The target was the co-chaperonin GroES.

Target sequence: MAKVNIKPLEDKILVQANEAETTTASGLVIPDTAKEKPQEGTVVAVGPGRWDEDGEKRIPLDVAEGDTVIYSKYGGTEIKYNGEEYLILSARDVLAVVSK

Starting antibody Fv, numbered sequentially along each chain: VH: DVKLQESGGGLVQPGGSLKLSCAASGFTFSEYFMSWVRQTPEKRLEWVAYILPKGNVTYYPDTVKGRFTISRDNAKNTLYLQMNSLKEDTAMYYCARINTLLPGGKAMDVWGAGTTVTVSS VL: DIQMTQSPSSLSASLGGKVTITCKASQDIVKRVAWYQHKPGKGPRLLIHYASTLHPGIPSRFSGSGSGRDYSFSISNLEPEDIATYYCLQGYRGFTFGGGTKLEIK

All structures and changes in binding described here were computed, not measured.

The first mutant changed VH Leu102, which only grazed target Ser99 from CDR-H3, to Thr. The substitution was predicted to hurt binding. No reliable pose emerged, so the contacts did not explain the loss.

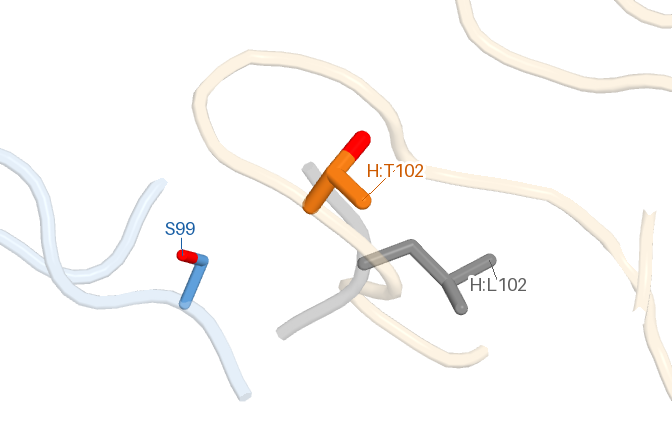
VH Leu102 (gray) to Thr (orange), overlaid on the earlier pose beside target Ser99 (blue). Each close-up shows one of several predicted models, with close polar atoms joined by dashes; the description keeps to bonds found in a majority of the models.

VH Val57 to Ile enlarged a CDR-H2 side chain that rested against target Tyr86. The predicted result was an improvement, and this became the best design so far. Ile57 kept that contact and also reached target Val4 and Val44, although VH Thr100 left target Gly66. The extra carbon probably filled out a hydrophobic patch.

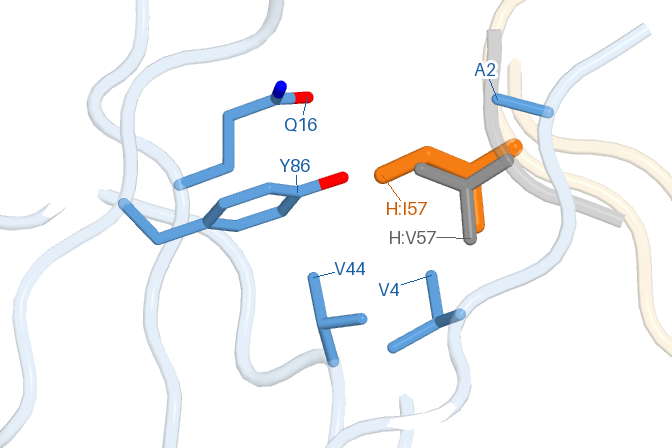
VH Val57 to Ile, with target Ala2, Val4, Gln16, Val44 and Tyr86.

VH Leu101 to Ile altered a CDR-H3 residue that lay against target Lys100 and shared a backbone hydrogen bond with it. The computed effect was unfavorable. Ile101 touched target Ser99 and Lys100 but lacked the bond, perhaps because branching nearer the main chain disturbed the pairing.

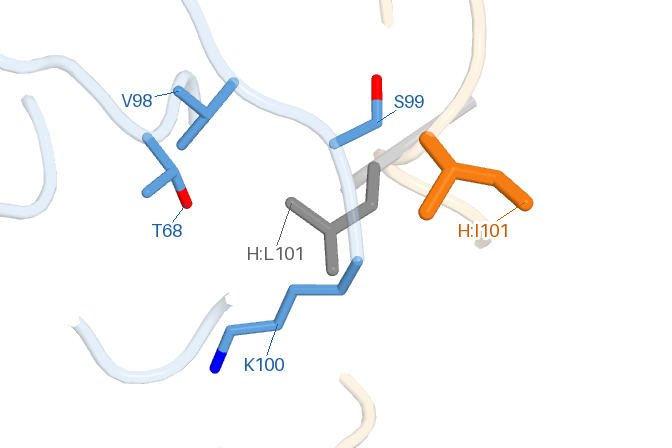
VH Leu101 to Ile, with target Thr68, Val98, Ser99 and Lys100.

VH Gly105 to Ile added a side chain where CDR-H3 brushed target Asp67. Relative to the best design so far, the mutant was expected to bind far worse. Its pose was uncertain, but the loop may have needed glycine's small size or flexibility.

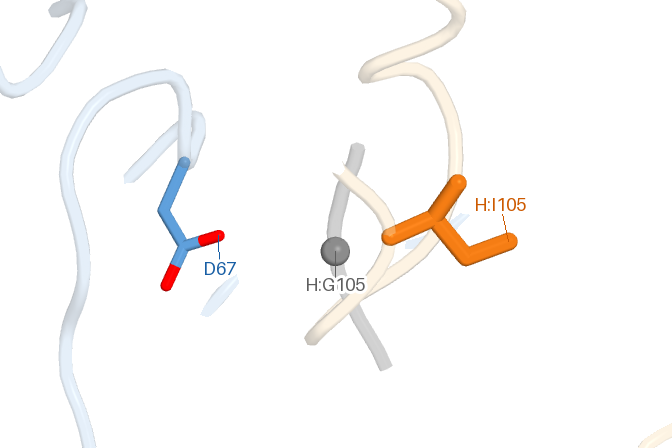
VH Gly105 to Ile, with target Asp67.

VH Asn56 to Ser shortened a CDR-H2 residue that hydrogen-bonded to target Gln16 and Glu84 and leaned on the latter. Predicted affinity fell sharply. The mutant could not be placed reliably; serine was plausibly too short to bridge both partners.

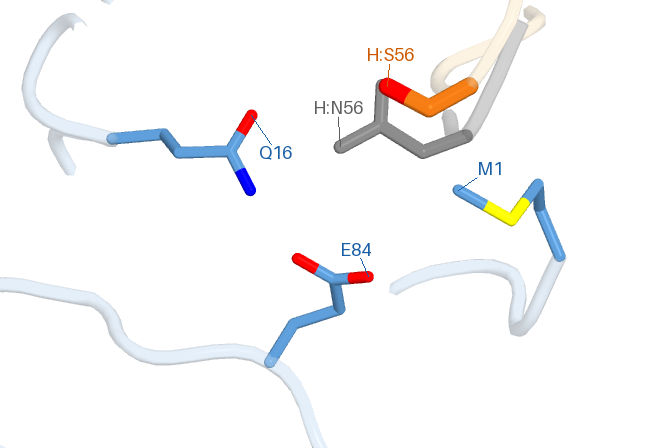
VH Asn56 to Ser, with target Met1, Gln16 and Glu84.

VH Phe33 to Ser replaced a CDR-H1 ring that covered target Thr42 and Gly66. In the model, this hurt binding badly. No dependable pose resulted, and a small polar group probably could not replace the broad packing surface.

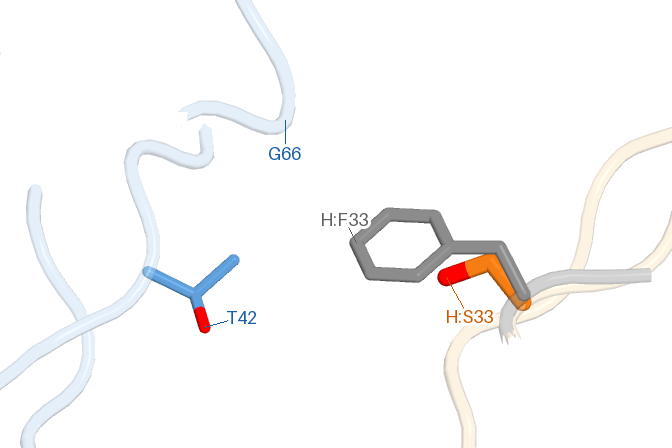
VH Phe33 to Ser, overlaid on the earlier pose with target Thr42 and Gly66.

VH Lys54 to Trp exchanged the CDR-H2 salt-bridge partner of target Glu19 for an aromatic residue. The prediction was a severe impairment, with no settled pose. Tryptophan's bulk or the missing charge could have been responsible.

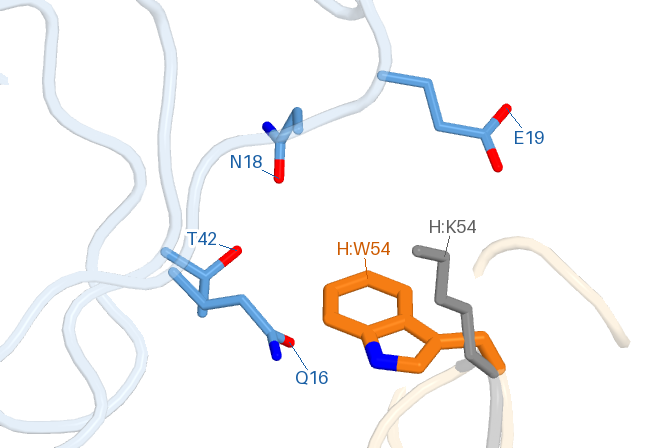
VH Lys54 to Trp, overlaid on the earlier pose with target Gln16, Asn18, Glu19 and Thr42.

VH Asn56 to Asp turned the amide bonded to target Gln16 and Glu84 into a similarly sized carboxylate. The computed effect was strongly unfavorable, and the pose was unresolved. Aspartate lacks the amide's hydrogen-bond donor and likely repelled target Glu84. Together with serine, it suggested that both reach and a donor mattered.

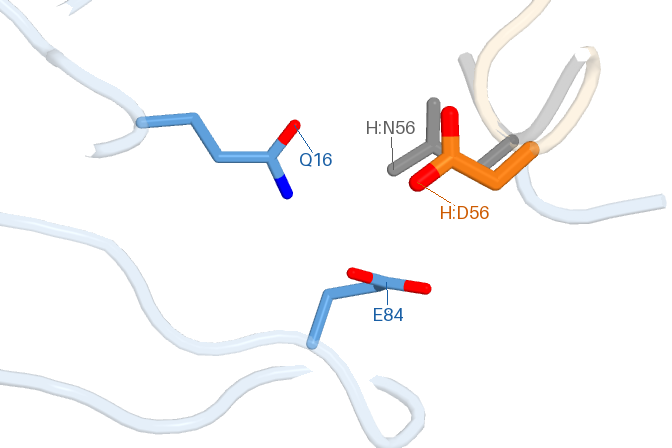
VH Asn56 to Asp, overlaid on the earlier pose with target Gln16 and Glu84.

VH Asn99 to Asp made the same exchange at a CDR-H3 position without a steady target contact. The mutant was predicted to bind better than the best design so far and was carried forward. Asp99 formed a salt bridge with target Lys100, which apparently outweighed the loss of packing between VH Asn56 and target Glu84.

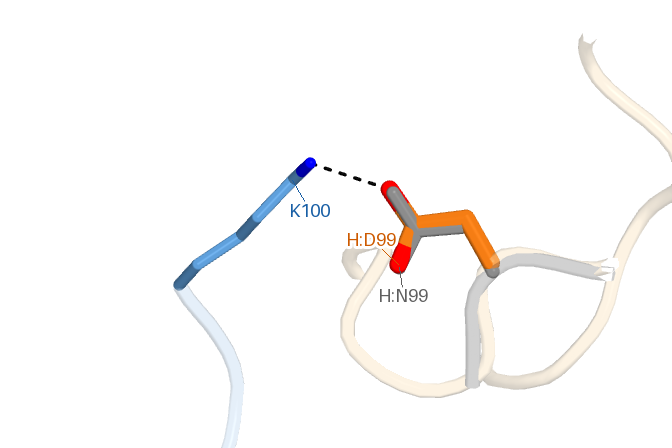
VH Asn99 to Asp, with target Lys100.

VL Tyr92 to Phe removed a hydroxyl in CDR-L3. The tyrosine had contacted target Val46 and Ala64, hydrogen-bonded to the target Leu61 backbone and paired backbones with target Glu65. Modelled affinity dropped steeply. Phe92 retained only the Ala64 contact, and VL Arg32 lost its bond to the target Asp62 backbone. The hydroxyl probably positioned this whole network.

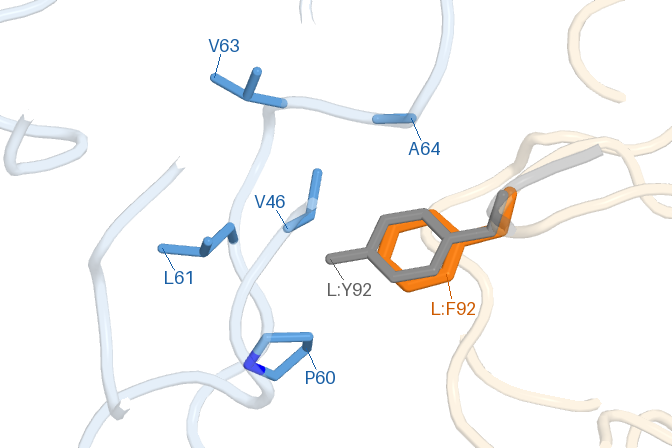
VL Tyr92 to Phe, with target Val46, Pro60, Leu61, Val63 and Ala64.

VH Glu31 to Lys reversed a CDR-H1 charge that had no persistent target partner. It was predicted to help binding and was kept. Lys31 found no partner either, so direct contacts did not explain the gain, though the acidic surface of GroES may have favored a more positive binder. The salt bridge from VH Lys54 to target Glu19 disappeared, suggesting that it was dispensable and that Trp54 had suffered more from bulk.

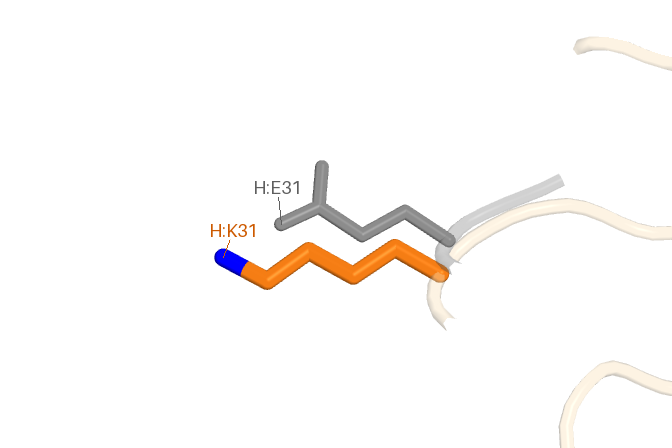
VH Glu31 to Lys, with no target residue near enough to draw.

VH Phe33 to Leu put an aliphatic side chain in place of the ring, which by then rested on target Gly66 alone. A large impairment was predicted. Leu33 scarcely reached Gly66. VH Leu52, Ile57 and Thr100 gained packing, but VH Asn56 lost a backbone bond to target Ala2, VH Lys106 its salt bridge to target Glu65, and VL Tyr92 its contact with target Val46. Hydrophobicity without the ring's shape seemed insufficient.

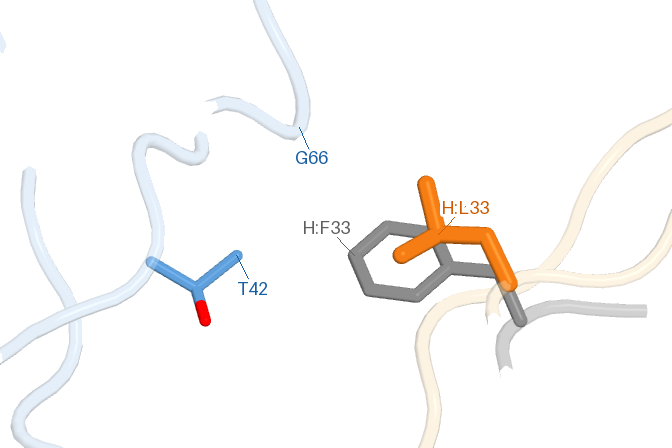
VH Phe33 to Leu, with target Thr42 and Gly66.

VL Gly94 to Pro changed a CDR-L3 residue whose backbone hydrogen-bonded to target Glu65. The computed effect was unfavorable. Proline, which has no backbone NH to donate, only skimmed Glu65, and VH Lys106 lost its salt bridge to that residue. Other contacts came and went, but the looser hold on this glutamate was the likeliest cause.

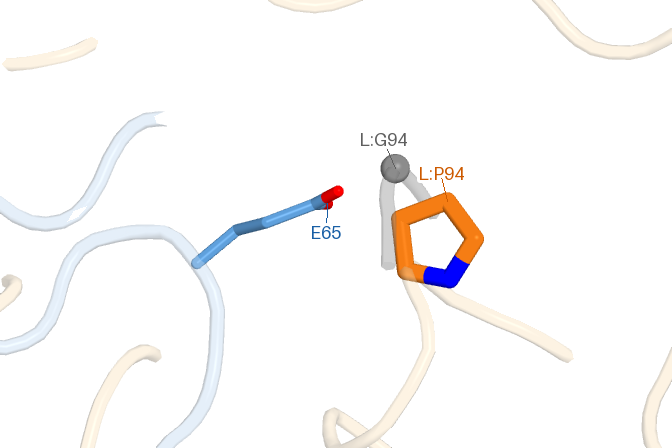
VL Gly94 to Pro, with target Glu65.

VH Ile57 to Leu moved the branch of a side chain then lying against target Val4. The mutant was expected to bind about as well as the best design so far, and isoleucine stayed. Leu57 met target Val44 and Tyr86 instead, while VH Asn56 lost its backbone bond to target Ala2 and VH Thr58 left target Met1. The gains and losses may have cancelled.

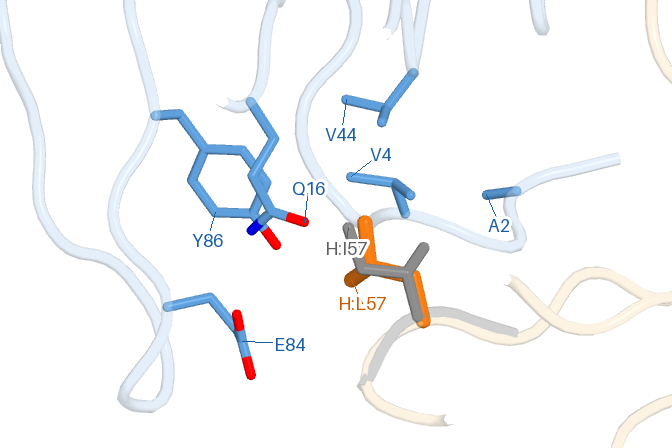
VH Ile57 to Leu, with target Ala2, Val4, Gln16, Val44, Glu84 and Tyr86.

VL Arg93 to Val replaced a long, charged CDR-L3 residue in faint contact with target Glu65. Predicted affinity improved, and the substitution was retained. Val93 only brushed target Val46 and Glu65, and VL Tyr92 lost its packing against Val46, so the contacts offered no clear explanation.

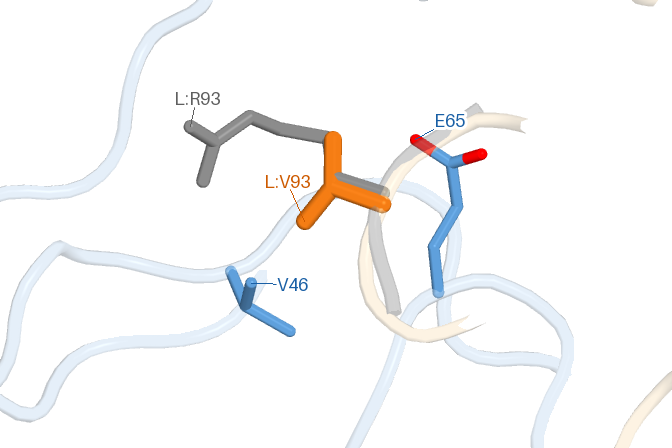
VL Arg93 to Val, with target Val46 and Glu65.

VH Thr58 to Ser removed a methyl group where CDR-H2 lightly touched target Met1, Ala2 and Lys3. It appeared neutral for modelled binding and was not adopted. Ser58 made a backbone-to-backbone hydrogen bond with target Ala2, which apparently brought little net benefit.

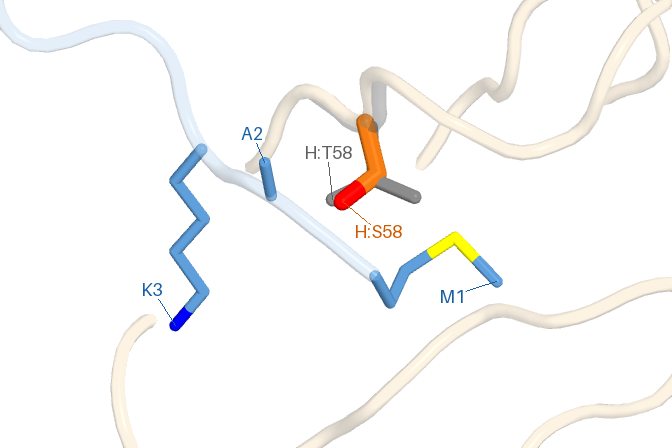
VH Thr58 to Ser, with target Met1, Ala2 and Lys3.

VH Gly105 to Asp introduced a carboxylate at the position grazing target Asp67. The prediction was a major impairment. Asp105 still made only marginal contact. Despite gains by VH Pro103 and VL Arg32, VH Leu101 lost its packing against target Val98 and its backbone bond to target Lys100, and VH Asn56 lost its bond to target Glu84. Charge repulsion may have contributed, but uncharged isoleucine had also fared badly, pointing to a need for glycine itself.

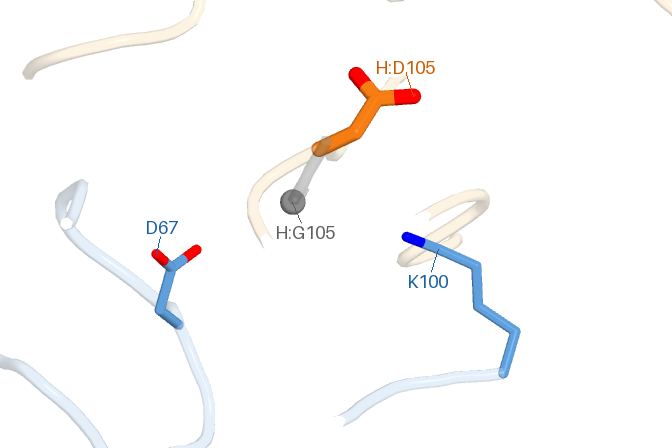
VH Gly105 to Asp, with target Asp67 and Lys100.

The best design overall combined VH Glu31 to Lys, VH Val57 to Ile, VH Asn99 to Asp and VL Arg93 to Val. It was predicted to bind far better than the starting design, with a confidently modelled interface.

Final sequence: VH: DVKLQESGGGLVQPGGSLKLSCAASGFTFSKYFMSWVRQTPEKRLEWVAYILPKGNITYYPDTVKGRFTISRDNAKNTLYLQMNSLKEDTAMYYCARIDTLLPGGKAMDVWGAGTTVTVSS VL: DIQMTQSPSSLSASLGGKVTITCKASQDIVKRVAWYQHKPGKGPRLLIHYASTLHPGIPSRFSGSGSGRDYSFSISNLEPEDIATYYCLQGYVGFTFGGGTKLEIK

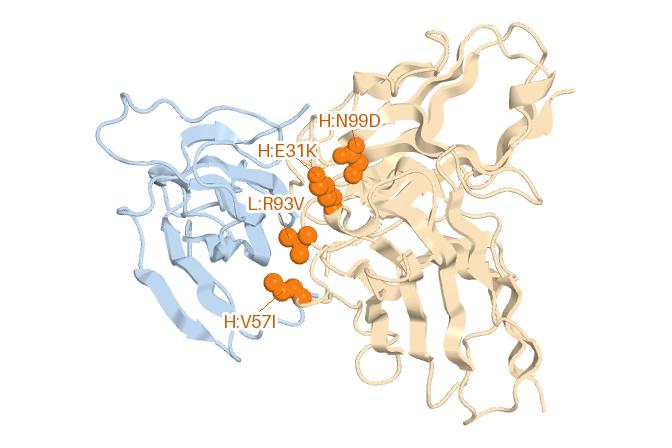
The final complex, with GroES pale blue, the Fv pale orange and the substituted side chains as orange spheres.

The predictions favored a binder that held the GroES stretch from Pro60 to Asp67, especially Glu65. That glutamate was engaged by VH Tyr50, Tyr59 and Lys106 and by the backbones of VL Tyr92 and Gly94, while VL Asp28, Val30 and Arg32 covered its neighbors. The preferred side chains were tyrosine with its hydroxyl at VL 92, an aromatic ring at VH 33 and a neutral amide at VH 56. Isoleucine or leucine at VH 57 suited the patch formed by target Val4, Val44 and Tyr86, and target Lys100 was best served by leucine at VH 101 and aspartate at VH 99. Lysine at VH 31, leucine at VH 102 and valine at VL 93 were favored for less evident reasons, and VH 58 accepted threonine or serine. The predictions argued against replacing VH Gly105, placing tryptophan at VH 54, shortening or acidifying VH Asn56, and removing the backbone donor of VL Gly94.